# Mutating a nanobody against a protein adenylyltransferase

The starting design is a 122-residue nanobody modelled against a protein adenylyltransferase, which it meets with all three CDR loops and part of its framework. Every gain or loss described here is a computational estimate, as is every structure.

Target sequence: MITLQEIINTIRKLKDEIKKKYKVTSIGVFGSYIRAEQKEDSDIDILVDFADGADLIDLIELENFLIERLNFKVDVVPKRALREEFKDAILREVAYI

Starting design: QVQLQESGGGLVQPGGSLRLSCAASGYGLYVFVSNWVRQAPGEGREWVSGILRRSGNKYYADSVKGRFTIARDNVKNTLYLLMDSLKSDDTAVYYCARTAYDPEAGEFREYWGQGTQVTVSS

Backbone model:
Amino acid sequence: MITLQEIINTIRKLKDEIKKKYKVTSIGVFGSYIRAEQKEDSDIDILVDFADGADLIDLIELENFLIERLNFKVDVVPKRALREEFKDAILREVAYI
Amino acid sequence: QVQLQESGGGLVQPGGSLRLSCAASGYGLYVFVSNWVRQAPGEGREWVSGILRRSGNKYYADSVKGRFTIARDNVKNTLYLLMDSLKSDDTAVYYCARTAYDPEAGEFREYWGQGTQVTVSS
């Protein structure tokens, strides 16, 4: 089982590539891994803010890139897909990288 | 076109329970989150609960934590809201809402149902 620190370290090393290639402006970990409630089959929840001009292909390719580099299931959630109150609930726990 | 239809509302006494359902039909979009949102008479819309598409992680407004449960059935493409310990303050029209990417518009869009009335009164 991958640890939260391993997730953060891996993404931190890749951050410049992620931002440049997939039009990402911010990236953070949230969900069960932050709360230490993850199970063997839990996805890694990643909150992402995309720059203008990003589309669904950028999101899907980023998700696949992270799955490949972490060798674990990843759920990339774009910040602008969240209603404000839902976003606020996530922002109370997110660890930005 | 995506169509959402809520059901399961009604009149219930305080302390009672209801189960709301939201059936989705139409061609599939890449959905990111599904939500329940409510609107009481004379008030703005209030987010109640949400669930993430892939992970299934669930989030709740403070006003409903511990009393309401969001759930889904991906095979039936149906979203649920199980409401327990209902109070008069829970009286509202309840809507399901999904956020998906619309490739024709090139943007994220919210898709809404028509709403179902929940009334909690003695």
């Amino acid at each position: 089982m991958i640890t939260l620190q391993e997730i953060i370290n891996t993404i931190r090393k890749l951050k410049d590539e992620i931002k440049k290639k997939y039009k990402v402006t911010s990236i953070g970990v949230f969900g069960s891994y932050i709360r230490a409630e993850q199970k063997e089959d839990s996805d890694i929840d990643i909150l992402v803010d995309f720059a203008d001009g990003a589309d669904l292909i950028d999101l899907i390719e980023l998700e696949n890139f992270l799955i490949e580099r972490l060798n674990f299931k990843v759920d990339v959630v774009p910040k602008r897909a969240l209603r404000e109150e839902f976003k606020d609930a996530i922002l109370r726990e997110v660890a930005y990288i | 076109q995506v169509q959402l239809q809520e059901s399961g509302g009604g009149l219930v006494q305080p302390g009672g329970s209801l189960r709301l359902s939201c059936a989705a039909s139409g061609y599939g979009l890449y959905v990111f989150v599904s939500n329940w949102v409510r609107q009481a008479p004379g008030e703005g819309r209030e987010w109640v609960s949400g669930i993430l598409r892939r992970s299934g992680n669930k989030y709740y407004a403070d006003s409903v934590k511990g009393r309401f449960t969001i759930a889904r059935d991906n095979v039936k493409n149906t979203l649920y809201l199980l409401m327990d310990s209902l109070k008069s303050d829970d009286t509202a029209v309840y809507y399901c809402a999904r956020t998906a990417y619309d490739p024709e518009a090139g943007e994220f869009r919210e898709y809404w149902g028509q709403g179902t009335q929940v009334t909690v009164s003695s």

Residues are numbered sequentially along each chain, without an antibody numbering scheme.

In CDR2, Leu52 and Tyr59 cover a hydrophobic patch around target Phe30 and Phe86, while Arg54, Ser55 and Asn57 face the target's acidic Asp43, Asp45, Glu63 and Asp75. Aromatic side chains from CDR1 and CDR3 rest on target Leu56 and Pro78. Binder Asn35, Val37, Glu110 and Trp112 gather around target Arg83.

## Mutant 1: L52M, Y59L, Y101V

Relative to the starting design, this mutant is predicted to bind far worse. Originally, binder Leu52 and Tyr59 share the hydrophobic patch, Tyr59 hydrogen-bonds to target Arg35 and Glu93, and binder Tyr101 covers target Asp55 and Leu56. Leucine cannot supply those hydrogen bonds, but the mutant has no reliable pose, and no single mutation can be blamed.

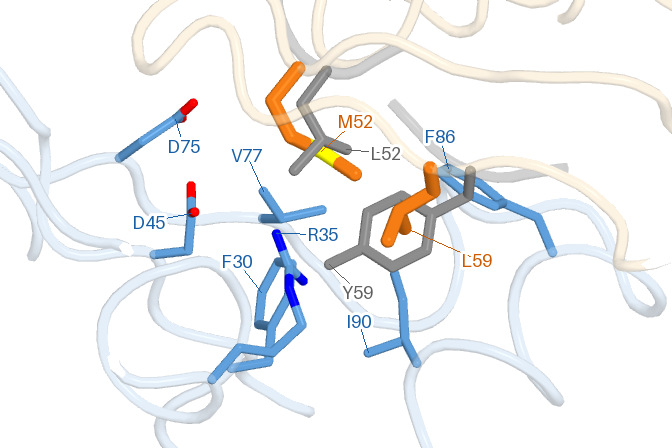
Y59L and L52M near target Phe30, Val77 and Phe86, with old side chains gray, new ones orange and target residues blue. Dashes in these pictures mark polar contacts in a single prediction; the discussion ignores those that don't recur across predictions.

## Mutant 2: F32H, S55V, E110D

Predicted binding after these mutations is much weaker. The mutant cannot be placed with confidence, so only the old contacts offer clues. F32H puts a more polar ring where phenylalanine meets target Leu59, Pro78 and Ala81. S55V removes the hydroxyl that bonds to target Asp45 and Asp75, and E110D shortens the acid paired with target Arg83.

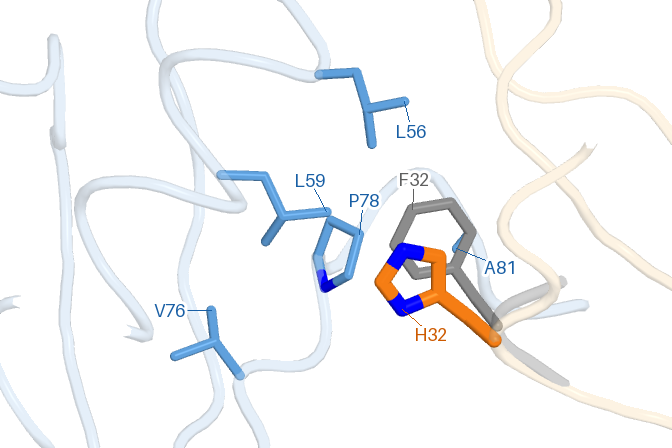
F32H beside target Leu59, Pro78 and Ala81.

## Mutant 3: Y101W

The Y101W variant is expected to bind the target better, and it becomes the current lead. Tryptophan lies against target Asp55 and Leu56, just as tyrosine does. Since the partners are unchanged, a reasonable inference is that the larger ring covers the same surface more fully.

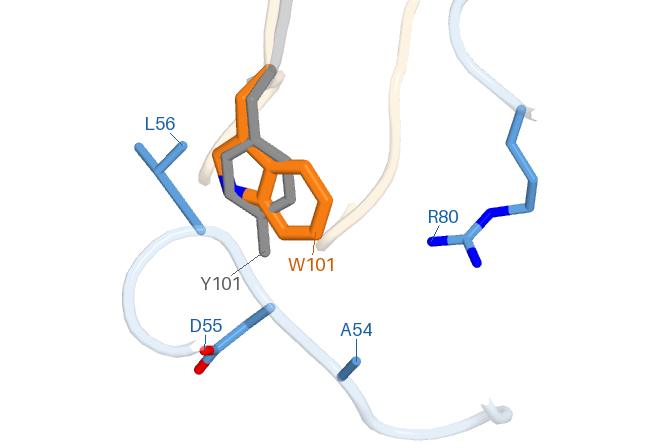
Y101W beside target Asp55 and Leu56.

## Mutant 4: R54D, Y59M, W101S

In this variant, modelled recognition of the target is far poorer. No dependable pose emerges. In the current lead, Arg54 forms a salt bridge with target Glu63, so an aspartate there may be repelled. The other mutations remove rings from the target's Phe86 and Leu56 surfaces and could also contribute.

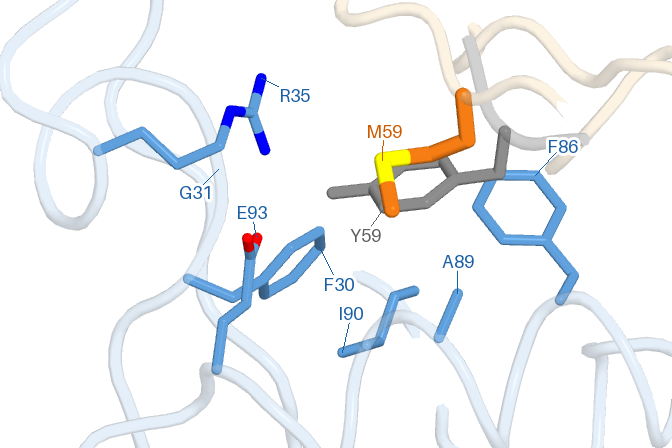
Y59M among target Phe30, Arg35, Phe86 and Glu93.

## Mutant 5: G50W, R54Y, E107N

After these mutations, the nanobody is predicted to bind much more loosely. Binder Gly50 only grazes target Phe86, whereas tryptophan presses against it and Ile90. Binder Tyr54 loses the salt bridge to target Glu63, although neighbouring Arg53 takes it up. Position 107 makes no lasting contact either way.

Meanwhile, binder Leu52 leaves target Phe86, and binder Asn35 and Val37 leave target Arg83. The added bulk may gain its contacts by displacing existing ones.

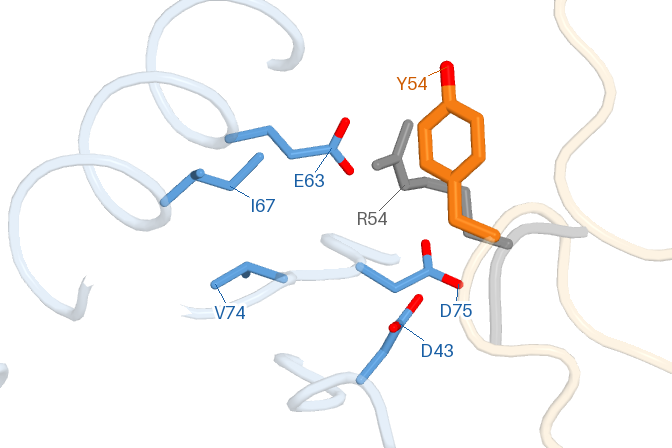
R54Y near target Glu63, Val74 and Asp75.

## Mutant 6: R54H, Y59L, F108L

Relative to the current lead, this mutant is computed to bind worse. Binder His54 still touches target Asp75 but loses the bonds to Glu63 and the Val74 backbone. Binder Leu59 retains only target Phe86 and Ala89, and binder Leu108 no longer reaches target Pro78. Each smaller side chain does only part of its predecessor's work.

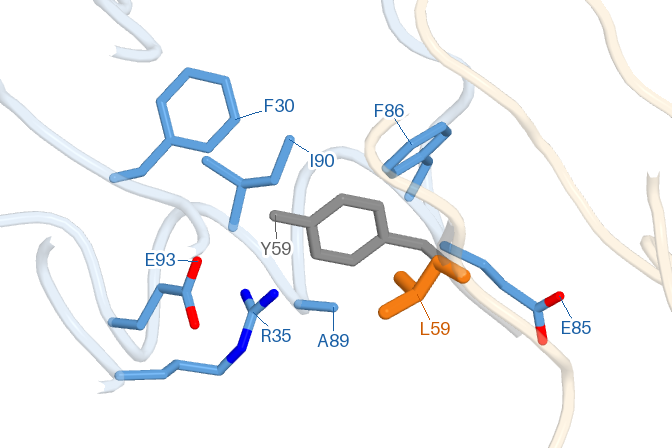
Y59L near target Phe86, Ala89 and Glu93.

## Mutant 7: L52H

Computed binding after L52H is far weaker. Leucine sits among target Phe30, Val77 and Phe86, a nonpolar setting with little to satisfy histidine's ring nitrogens. The mutant has no trustworthy pose to confirm that explanation, but this single mutation does isolate position 52 as sensitive.

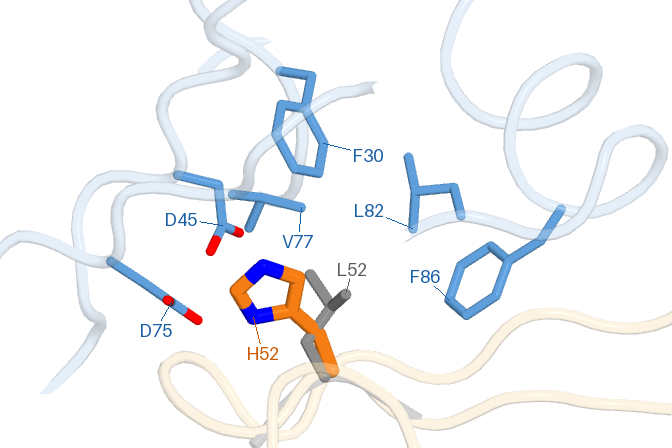
L52H laid onto the earlier design's pose, near target Phe30, Val77 and Phe86.

## Mutant 8: Y30L, Y59H, F108V

This variant is predicted to bind the target far worse. Binder Leu30 keeps target Leu56 but loses Ile60, and binder Val108 loses target Pro78. Binder His59 stays on target Phe86, Ala89 and Ile90, giving up Phe30 and the hydrogen bonds to Arg35 and Glu93. Binder Arg54 also releases the target's Val74 backbone. These scattered losses plausibly add up.

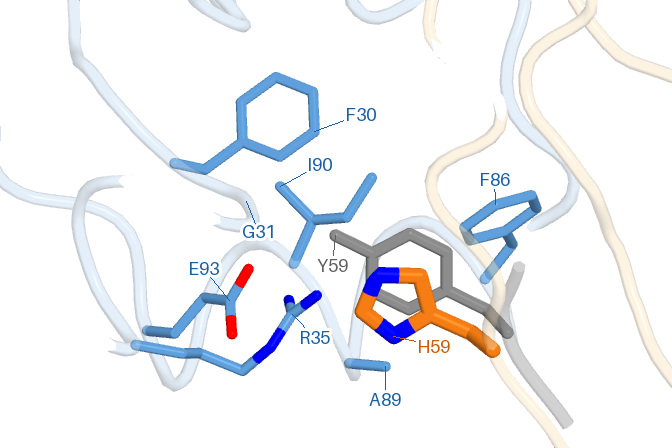
Y59H among target Phe30, Phe86, Ile90 and Glu93.

## Mutant 9: A105T, F108Y

In this variant, predicted recognition of the target is better, and both mutations join Y101W in the current lead. Binder Tyr108 preserves phenylalanine's contacts with target Pro78, Arg80 and Ala81, while position 105 has no stable partner before or after. Binder Arg54 recovers a salt bridge to target Asp43 that is also seen in the starting design. That may help, but contacts at the mutated sites do not explain the gain.

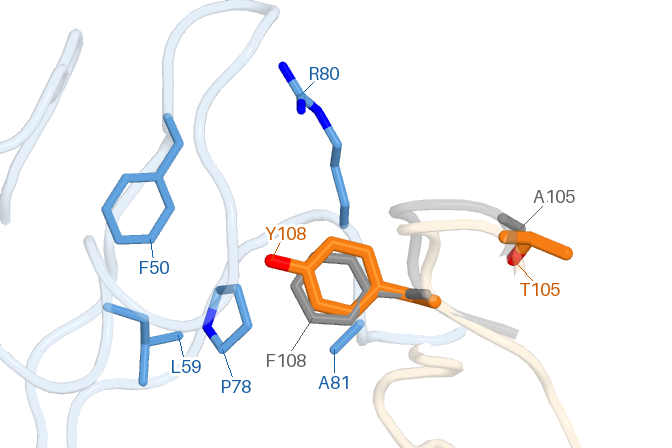
F108Y and A105T, shown with target Pro78, Arg80 and Ala81.

## Mutant 10: F32I, I51Y, Y108G

After these mutations, the nanobody is expected to bind far more loosely. Binder Gly108 gives up all of the ring's packing, binder Ile32 loses target Leu56 and Leu59, and position 51 still only brushes target Phe86. Binder Trp101 picks up target Leu59, but contacts with target Ile60 and Asp43 are lost at binder positions 30 and 54, respectively. Reduced aromatic packing is a likely cause.

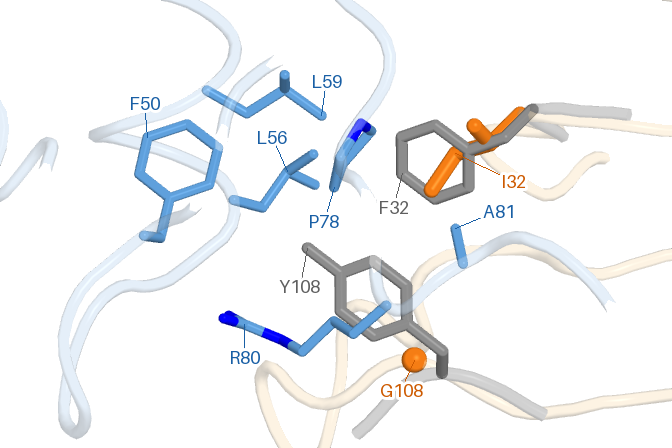
F32I and Y108G near target Leu59, Pro78 and Ala81.

## Mutant 11: L52F, R54K, Y59F

Relative to the current lead, this mutant is modelled as binding far worse. Binder Phe52 keeps leucine's partners and adds target Leu82 and Ile90. Binder Lys54 holds target Glu63 but not Asp43. Binder Phe59 still packs broadly, yet cannot hydrogen-bond to target Arg35 or Glu93, although binder Asn57 now bonds to that arginine.

The missing hydroxyl or crowding at position 52 could be responsible. Touching more target residues does not by itself ensure a better fit.

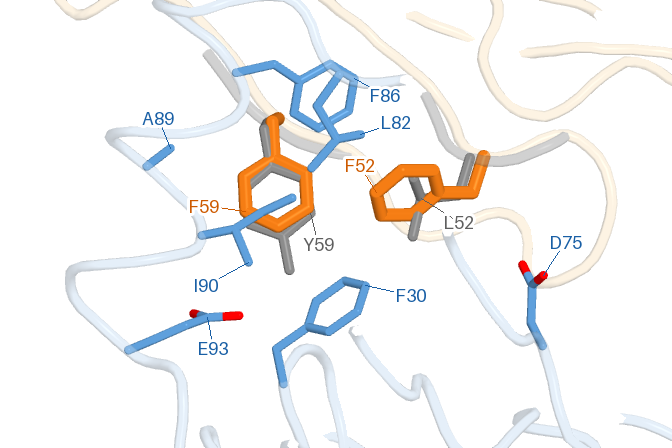
Y59F and L52F among target Phe30, Leu82, Phe86 and Glu93.

## Mutant 12: R54K, N57T, K58A

Predicted binding after these mutations is stronger, and all three enter the current lead. Binder Lys54 keeps the bonds to target Glu63 and the Val74 backbone, though not Asp43. Binder Thr57 bonds to target Asp45 as asparagine does, and position 58 makes no persistent contact. Elsewhere, binder Val33 gains target Leu82, and binder Thr99 loses its hydrogen bond to target Ala81.

These contacts leave the gain unexplained. Still, lysine's acceptance here suggests that the previous mutant suffers mainly from L52F, Y59F or both.

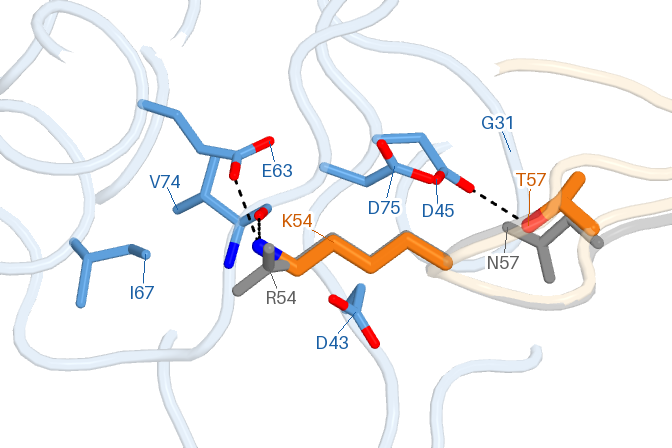
R54K and N57T near target Asp43, Asp45, Glu63 and Asp75.

## Mutant 13: V33M, N35D, T57H

This variant is computed to bind the target much worse. Binder Met33 adds target Ala81, binder Asp35 forms a salt bridge with target Arg83, and binder His57 trades target Asp45 for Gly31, Ser32 and Arg35. However, binder Phe32 loses target Leu56 and Ala81. Target Arg83 also parts from binder Val37 and lies near the like charge of binder Arg45. The new contacts appear to come at their neighbours' expense.

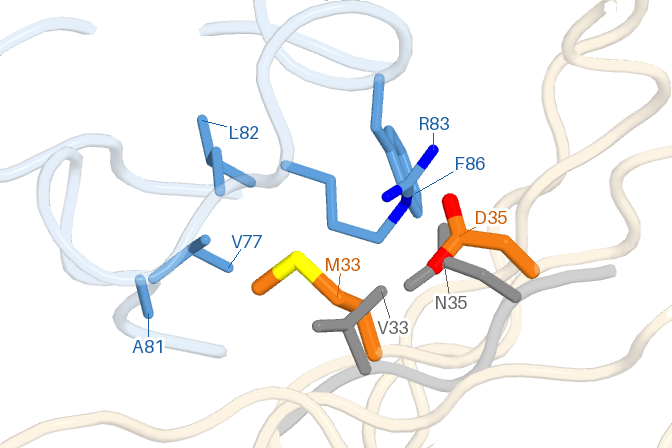
V33M and N35D beside target Leu82, Arg83 and Phe86.

## Mutant 14: V33A, T99N, P103Y

In this variant, modelled recognition of the target is better, making it the current lead. Binder Tyr103 reaches target Leu56, whereas proline has no steady partner, and binder Phe32 withdraws from that leucine. Binder Ala33 keeps target Phe86 but loses Leu82, and binder Asn99 stays on target Ala81. Target Arg35 gains a hydrogen bond to the binder's Ala58 backbone and now packs against Tyr59. The added ring is an appealing explanation, but its effect is not isolated.

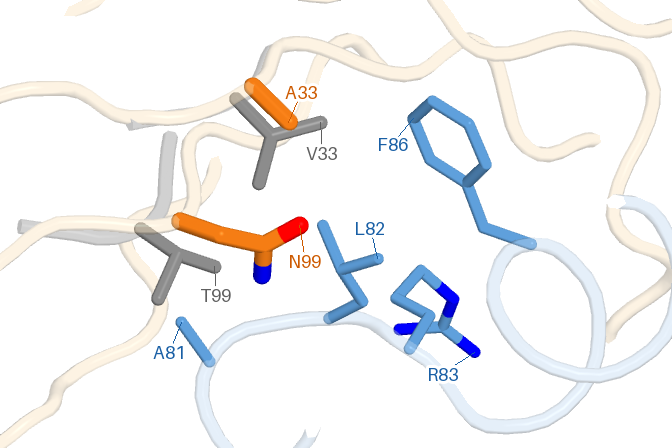
V33A and T99N beside target Ala81, Leu82 and Phe86.

## Mutant 15: Y59K

After Y59K, the nanobody is predicted to bind much more loosely. Tyrosine spans target Phe30, Arg35, Phe86, Ala89 and Ile90 and hydrogen-bonds to Glu93. Lysine lacks that flat surface and might bring its charge near target Arg35, although no reliable pose is available to show this.

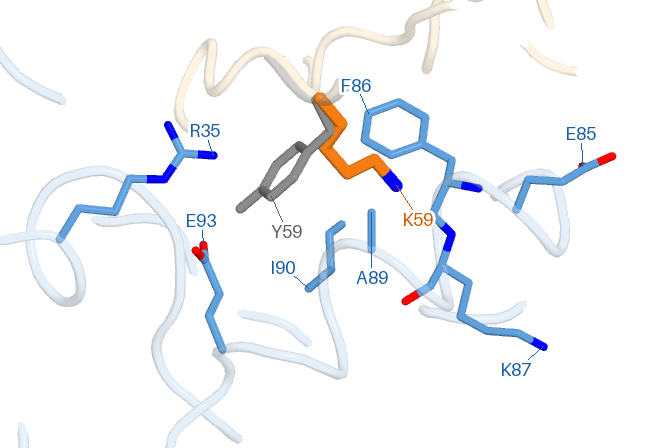
Y59K laid onto the earlier design's pose, near target Arg35, Phe86 and Glu93.

## Mutant 16: S55R, Y103K

Relative to the current lead, this mutant is expected to bind far worse. Its placement is uncertain. Binder Ser55 fits against target Asp43 and bonds to Asp45 and Asp75, so arginine may be too large despite its complementary charge. Y103K also removes a ring from target Leu56, and the two effects cannot be separated.

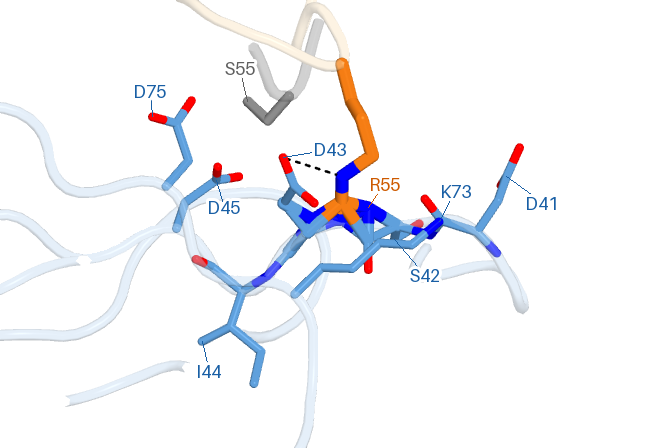
S55R near target Asp43, Asp45 and Asp75.

## The resulting design

Mutant 14 is the best design overall, carrying V33A, R54K, N57T, K58A, T99N, Y101W, P103Y, A105T and F108Y. It is predicted to bind far better than the starting design, and its interface is modelled with confidence.

Final design: QVQLQESGGGLVQPGGSLRLSCAASGYGLYVFASNWVRQAPGEGREWVSGILRKSGTAYYADSVKGRFTIARDNVKNTLYLLMDSLKSDDTAVYYCARNAWDYETGEYREYWGQGTQVTVSS

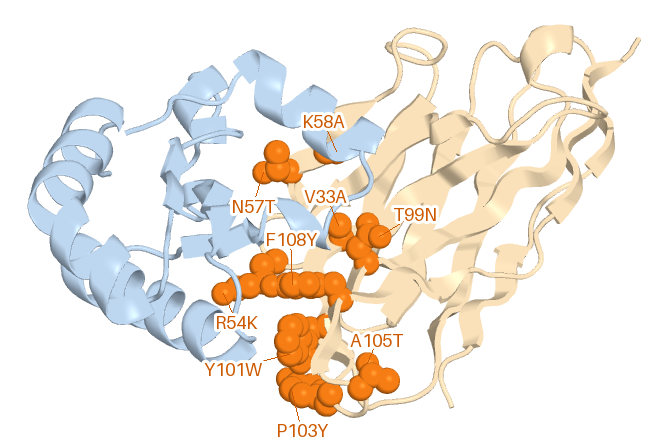
The final complex, with the target pale blue, the binder pale orange and side chains that differ from the start as orange spheres.

## What this target wants from a binder

At the target's Phe30 and Phe86 patch, the predictions favor binder Leu52 for nonpolar packing and Tyr59 for a ring that also hydrogen-bonds. At the acidic patch, they favor a positive side chain at binder position 54 and small polar ones at 55 and 57.

Aromatic residues are preferred at binder positions 30, 101 and 103, over target Leu56, and at 32 and 108, over target Pro78. Only Trp101 has an individually isolated benefit. Every lead also retains binder Asn35, Val37, Glu110 and Trp112, the group that surrounds target Arg83.

The clearest mutations to avoid are L52H and Y59K. Combined mutants also argue, less directly, against shrinking the interface rings, placing an acid at binder position 54, or adding bulk at 33, 50, 52, 55 and 57.